Student: The target is the co-chaperone DjlA N-terminal domain-containing protein from Gammaproteobacteria.

Target sequence: MATEKKPGILKDIGAAVRDLFASNKIDDAERLTLEVLFGLLGALARADSIVTSHETDLVNSLMDELDLAIAGRRVAKESFDRGRQNQLDAKTEINRFLVAYPVGTPEVGKLYDALLRLAAADGRIRPREVEFLEVVTIALGFTADTLKARLKIIAPSAL

Starting minibinder sequence: SSPFSSLSPSERRFAPRLLIAYFFLYFFEALRNGVEIDEDERERVRRELEEIIMRVMKRYRRRR

All structures and binding outcomes here are computed predictions rather than measurements.

What happens to binding when the binder carries p.Phe14Arg/p.Arg32Trp/p.Tyr60Leu?

Tutor: Predicted binding deteriorates. Two aromatic side chains go and another arrives, but neither the starting design nor this variant docks reliably, so contacts cannot explain the decline. The starting design remains the parent.

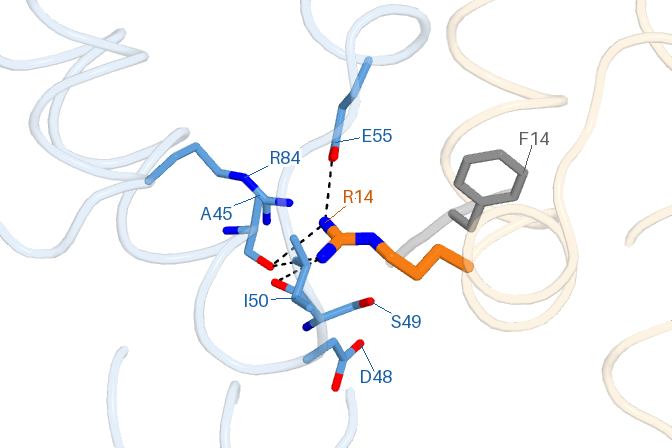
Binder p.Phe14Arg near target Asp48, Ile50 and Glu55, with the old binder overlaid on the new pose (old side chain gray, new orange, target residues blue). Only one of the repeated predictions is pictured each time, with dashes for its possible hydrogen bonds; the text follows the consensus of the predictions, so the two can differ.

Student: Does binding get worse or better with p.Ile20Ala/p.Phe27Tyr/p.Phe28Ala?

Tutor: Worse, the models suggest. The alanines strip hydrophobic bulk from the binder's first helix, and tyrosine adds a hydroxyl. With both placements uncertain, no lost contact can be blamed.

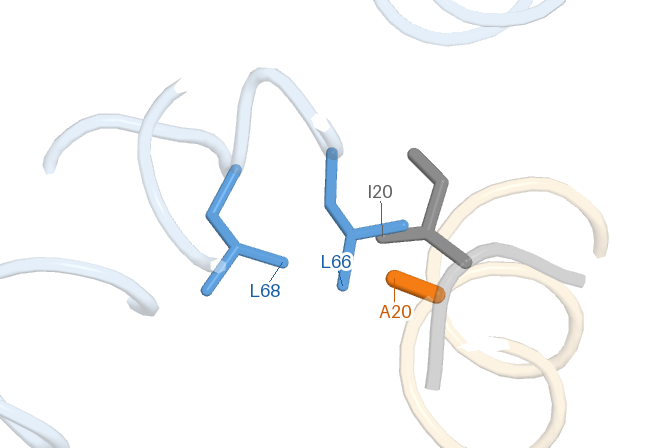
Binder p.Ile20Ala near target Leu66 and Leu68, with the old binder overlaid on the new pose.

Student: Could p.Tyr22Leu/p.Ile52Leu give the binder a tighter hold?

Tutor: No, the predicted hold stays similar. Unlike the parent, this variant has a credible pose: binder Leu22 rests on target Leu62, and binder Leu52 on target Leu62, Glu65 and Leu66. Leucine suits that largely nonpolar patch, but without a gain the parent stays.

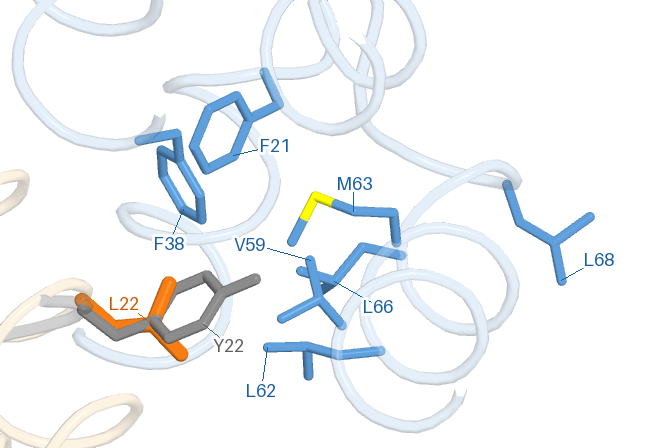
Binder p.Tyr22Leu among target Phe38, Leu62, Met63 and Leu66.

Student: What does p.Tyr22Arg/p.Glu29Asp do to binding?

Tutor: Modelled binding deteriorates. The first helix trades a ring for a positive charge and has an acidic side chain shortened. No dependable pose shows which matters.

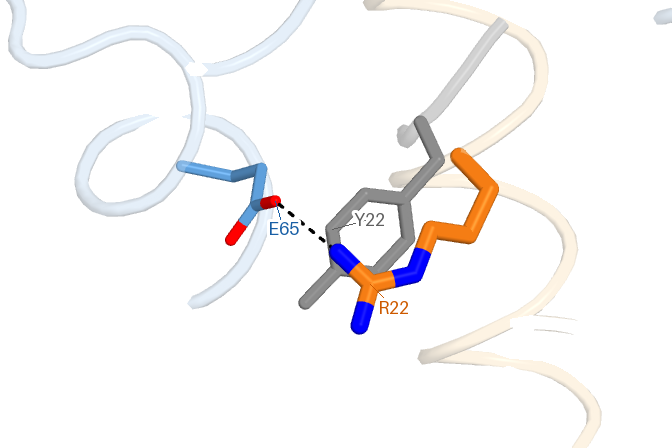
Binder p.Tyr22Arg near target Glu65, with the old binder overlaid on the new pose.

Student: Is binding worse or better with p.Leu25Pro/p.Arg32Gln?

Tutor: Worse, by prediction. Proline lacks the backbone hydrogen that a helix needs and may distort the first helix, while glutamine removes a charge. That is inference only, as the binder's position is unresolved.

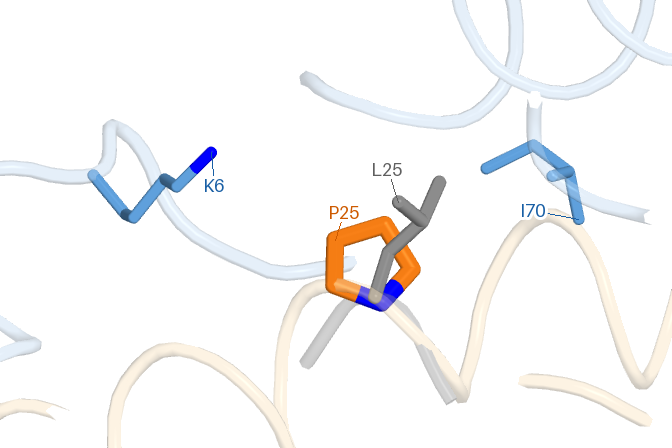
Binder p.Leu25Pro near target Lys6 and Ile70, with the old binder overlaid on the new pose.

Student: Could p.Leu18Phe/p.Arg32His tighten the hold?

Tutor: No, a looser hold is expected. Both substitutions put rings in place of flexible side chains in the first helix, but there are no trustworthy contacts to compare.

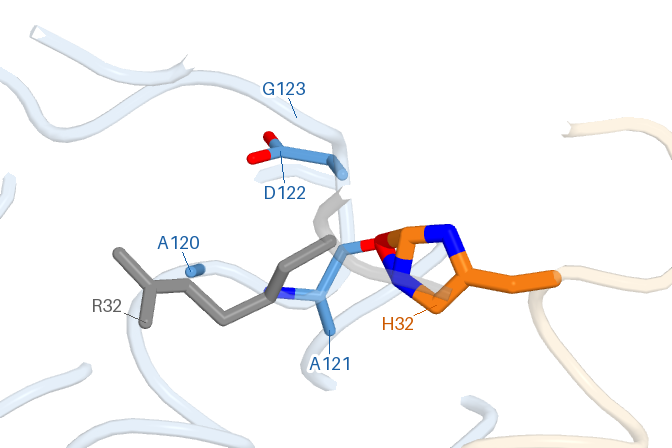
Binder p.Arg32His near target Ala121 and Asp122, with the old binder overlaid on the new pose.

Student: What happens with p.Phe24Asn/p.Arg44Gln/p.Arg55Met?

Tutor: Binding is predicted to deteriorate. The first helix swaps a hydrophobic ring for a small amide, and the second loses two positive charges. Docking remains too uncertain to assign a cause.

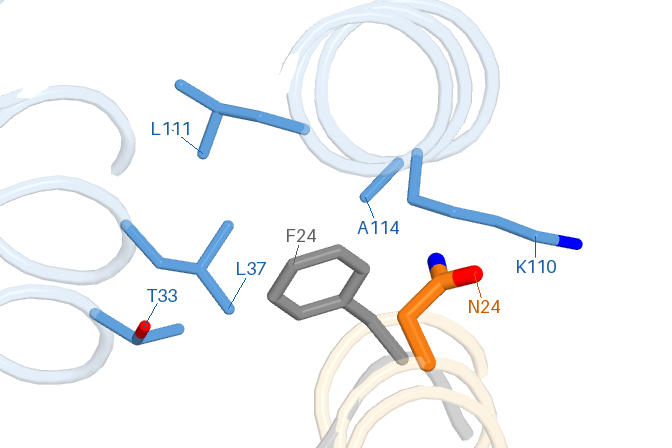
Binder p.Phe24Asn near target Leu37, Lys110, Leu111 and Ala114.

Student: Does p.Phe28Gln/p.Arg32Lys/p.Leu49His make binding worse or better?

Tutor: Most likely neither, according to the models. Two hydrophobic side chains turn polar, and binder position 32 keeps its charge. Since neither design finds a convincing placement, the tie says little about these positions.

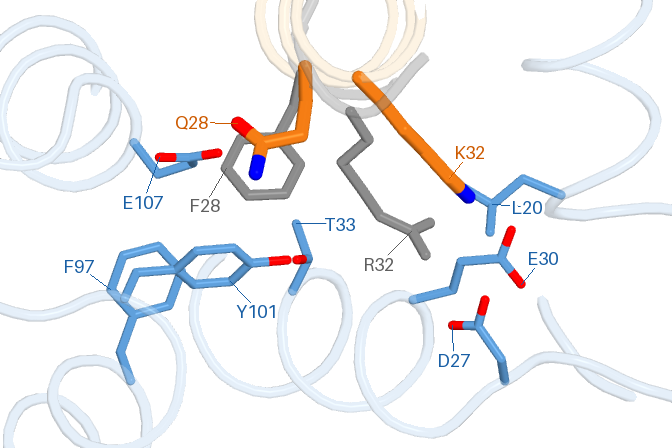
Binder p.Phe28Gln/p.Arg32Lys near target Asp27, Glu30, Thr33 and Phe97.

Student: Could p.Arg13Pro/p.Phe28Met/p.Asp38Ala strengthen the hold?

Tutor: No, the computed hold is looser. Proline may strain the first helix, which also loses a ring, and the connecting loop loses an acid. Again no reliable pose settles it, and the starting design is still the parent.

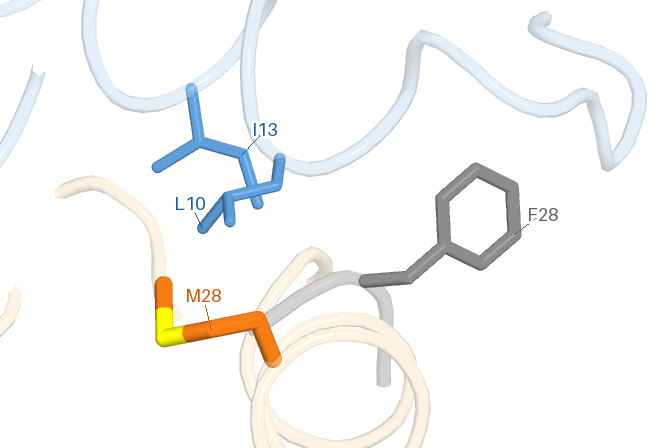
Binder p.Phe28Met near target Leu10 and Ile13, with the old binder overlaid on the new pose.

Student: How does binding respond to p.Phe23Leu/p.Ile52Arg?

Tutor: Predicted binding improves, and the binder now has a well-defined pose. In its second helix, Arg52 lies against target Ile9 and Glu65, forming a salt bridge with that glutamate and a hydrogen bond to its backbone. Arginine's long stem and charged tip suit this mixed surface. Binder Leu23 makes no lasting target contact but could act through the binder's fold, so neither gets sole credit. This variant becomes the parent.

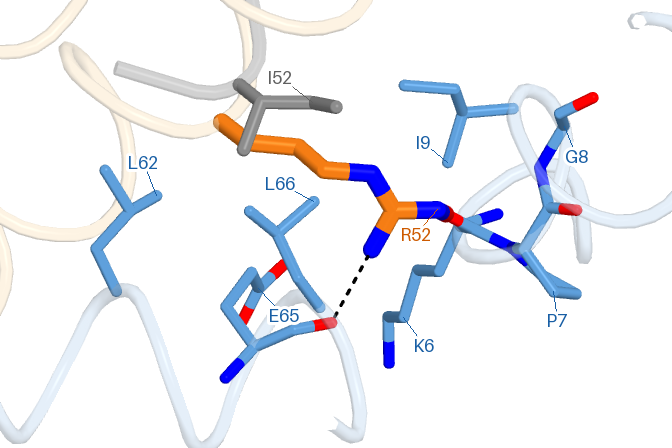
Binder p.Ile52Arg beside target Ile9, Leu62, Glu65 and Leu66.

Student: Is p.Phe24Tyr/p.Leu31Ile/p.Glu41Arg worse or better?

Tutor: Worse, the predictions say. Binder Tyr24 touches target Leu37, Lys110, Leu111 and Ala114, just as phenylalanine does. Binder position 31 moves from target Pro106 and Glu107 to Lys110, and position 41, previously unengaged, gains a salt bridge with target Asp12. The contacts give no clear cause, though a hydroxyl in a largely nonpolar site may be costly. The parent stays.

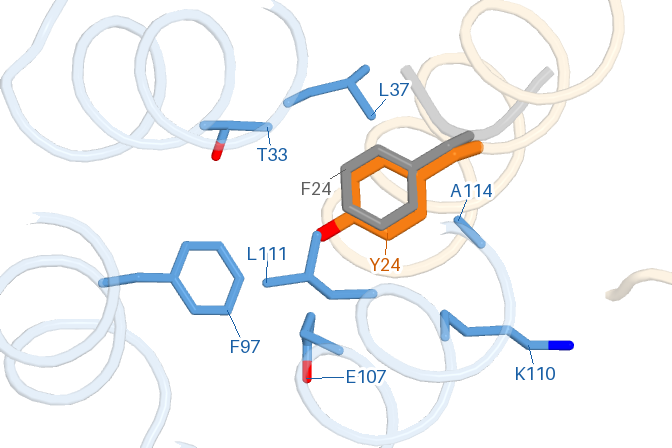
Binder p.Phe24Tyr among target Leu37, Lys110, Leu111 and Ala114.

Student: Could p.Tyr22Thr/p.Glu41Gln/p.Arg42Ala give a tighter hold?

Tutor: Yes, a tighter hold is predicted. Binder Thr22 keeps tyrosine's contacts with target Leu62 and Leu66 but gives up Phe38 and Met63. Binder Gln41 just grazes target Leu10, while Ala42 removes a positive charge that sits near target Lys110 in the parent. Elsewhere, binder Arg17 gains packing against target Leu41, and binder Arg13 is no longer close to target Arg126. Less repulsion may be the benefit, though no substitution is isolated. All three enter the new parent.

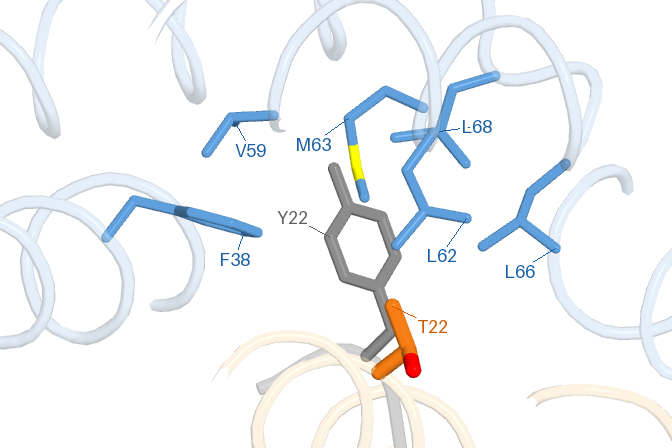
Binder p.Tyr22Thr among target Phe38, Leu62, Met63 and Leu66.

Student: What happens when the binder carries p.Thr22Ser/p.Leu25Val?

Tutor: Modelled binding deteriorates. Without threonine's methyl group, binder Ser22 loses target Leu66 and only brushes Leu62 and Met63. Binder Val25 keeps target Leu34 and Phe38 but exchanges Leu37 for Phe21. The smaller pair may fill this hydrophobic surface less well, and binder Arg13 also returns near the like-charged target Arg126. Neither substitution is kept.

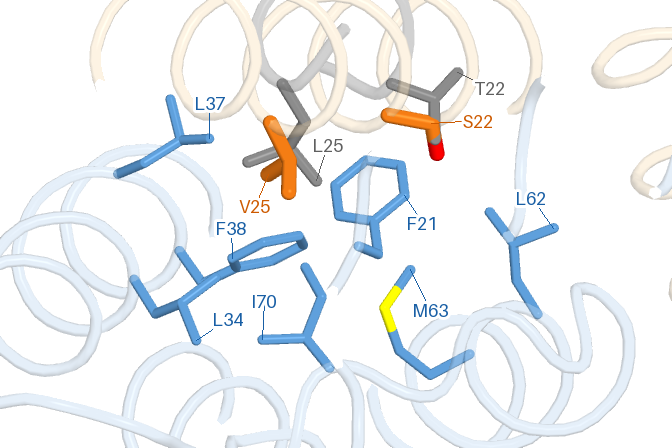
Binder p.Thr22Ser/p.Leu25Val near target Phe21, Leu34, Phe38 and Leu62.

Student: Does binding get worse or better with p.Arg32Lys/p.Leu49Gln/p.Val56Arg?

Tutor: Far worse, by prediction, and the defined pose is lost. In the parent, binder Arg32 forms salt bridges with target Asp27 and Glu30, binder Leu49 meets target Ile13 and Leu66, and binder Val56 sits on target Ser61, Leu62 and Glu65. Polar or charged groups plausibly disrupt that nonpolar packing, and lysine may not reproduce arginine's geometry. Their shares cannot be separated.

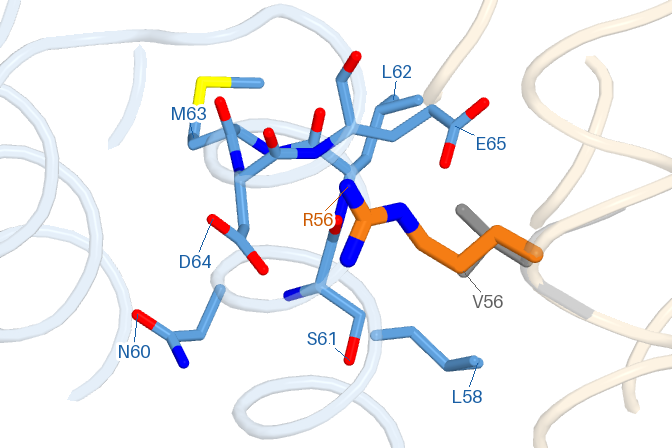
Binder p.Val56Arg near target Ser61, Leu62 and Glu65, with the variant overlaid on the parent's pose.

Student: Could p.Ala21Val/p.Arg32Asn tighten the hold?

Tutor: No, a much looser hold is expected. Binder Ala21 only skims target Leu37, Leu41 and Leu118, whereas valine presses on target Phe38, Leu41 and Leu118. Short, neutral Asn32 on the binder loses the salt bridges to target Asp27 and Glu30. That loss is a plausible cause, but valine could also crowd the helix, as binder Leu18 parts from target Val59. The parent is unchanged.

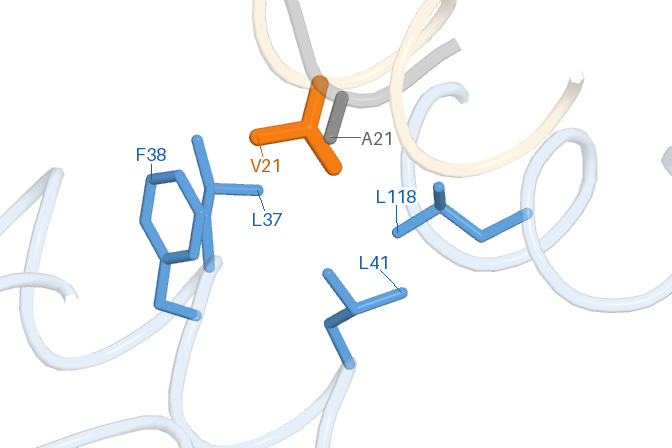
Binder p.Ala21Val among target Leu37, Phe38, Leu41 and Leu118.

Student: What does p.Pro16Ala/p.Glu48Ala/p.Arg52Leu do?

Tutor: Predicted binding stays level. Binder position 16 goes from grazing target Ala121 to resting on it, while position 48 leaves target Ile13 and only brushes Leu10. Binder Leu52 gives up the salt bridge to target Glu65 but lies against Leu62, Glu65 and Leu66, and binder Arg13 gains a salt bridge with target Asp122. Gains may offset losses, so arginine at 52 appears replaceable in this combination. The parent stays.

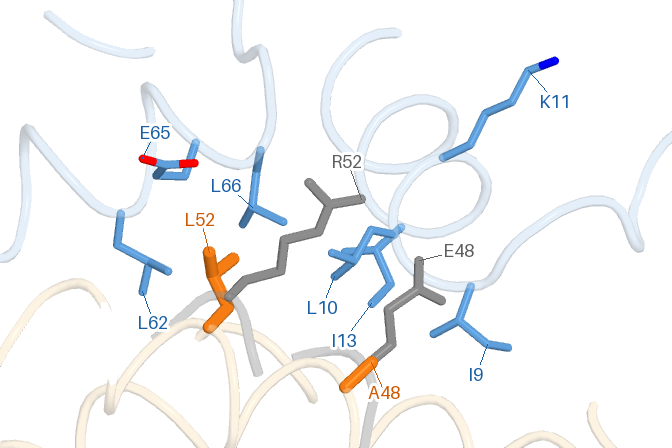
Binder p.Glu48Ala/p.Arg52Leu near target Leu10, Ile13, Leu62, Glu65 and Leu66.

Student: Is binding worse or better with p.Glu29Arg/p.Arg32Tyr/p.Val56Thr?

Tutor: Much worse in the models, with no reliable pose left. Binder Glu29, which touches target Leu20 in the parent, has its charge reversed. Tyrosine at binder position 32 cannot form salt bridges with target Asp27 and Glu30, and threonine at 56 brings a hydroxyl to the spot beside target Leu62. Any of these could contribute, and none is kept.

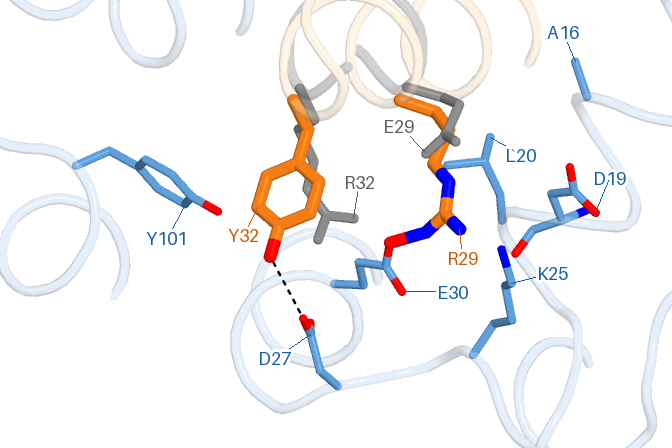
Binder p.Glu29Arg/p.Arg32Tyr near target Leu20, Asp27 and Glu30.

Student: Could p.Leu31Lys/p.Tyr60His give a tighter hold?

Tutor: Yes, the computed hold is tighter. Binder His60 keeps tyrosine's packing on target His54, Asp57 and Leu58 and adds a hydrogen bond to target Ser61, so a smaller polar ring seems to suit this site. Binder Lys31 gives up leucine's contacts with target Pro106 and Glu107. Elsewhere, binder Arg17 gains a hydrogen bond to the backbone of target Ala119, and binder Glu29 one to target Thr33, while binder Leu25 loses target Leu37 and Phe38. The credit cannot be divided, and both substitutions are kept.

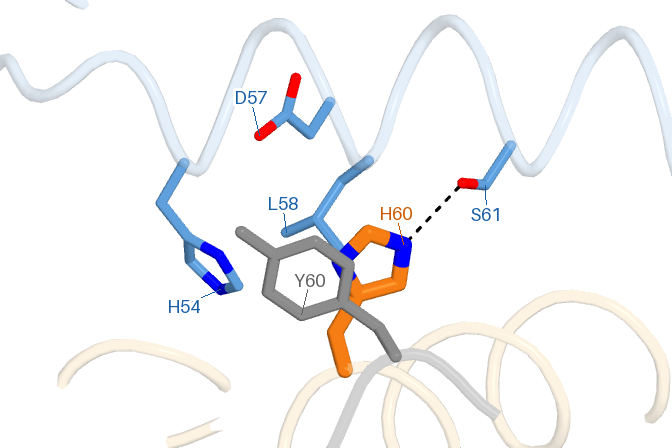
Binder p.Tyr60His beside target His54, Asp57, Leu58 and Ser61.

Student: Which design is best overall?

Tutor: That last variant, which carries p.Tyr22Thr/p.Phe23Leu/p.Leu31Lys/p.Glu41Gln/p.Arg42Ala/p.Ile52Arg/p.Tyr60His. It is predicted to bind far better than the starting design, with a confidently modelled interface.

Its sequence is: SSPFSSLSPSERRFAPRLLIATLFLYFFEAKRNGVEIDEDQAERVRRELEERIMRVMKRHRRRR

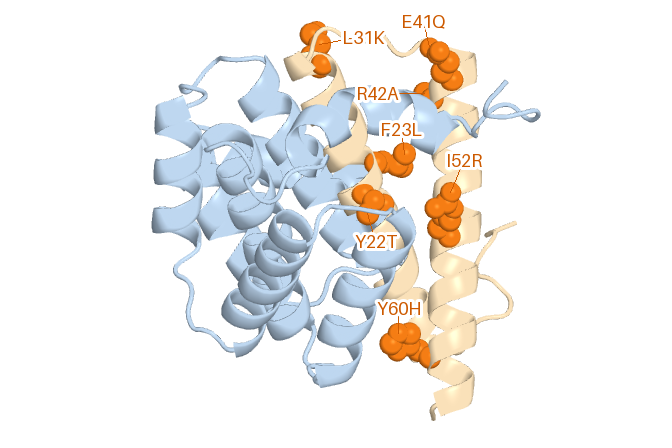
The whole final complex, with the target pale blue, the binder pale orange and side chains that differ from the start as orange spheres.

Student: What does this target want from a binder?

Tutor: The predictions favor two helices with nonpolar packing and well-placed charges. On the binder's first helix, aromatic Phe14 covers target Leu58, Val59 and Phe80, Phe24 meets target Leu37, Leu111 and Ala114, and Phe28 meets target Phe97 and Tyr101. Small Ala21 and Thr22 lie between, with Leu25 on target Leu34. On its second helix, hydrophobic Leu49 rests on target Leu10 and Leu66, and Ile53 and Val56 on target Leu62.

The target's acids are matched by arginines. Binder Arg13 and Arg17 pair with target Asp48, Arg17 also with target Glu129, and binder Arg32 with target Asp27 and Glu30. Binder Arg52, Arg55 and Arg59 gather around target Glu65, although leucine can serve at 52. Binder His60 supplies a hydrogen bond to target Ser61.

The models argue against replacing binder Arg32, making positions 24, 49 or 56 more polar, enlarging Ala21, shrinking Thr22 and Leu25 together, adding prolines to the first helix, or putting a positive charge at 42 near target Lys110. Because every step combines substitutions, these preferences remain inferences about the individual positions.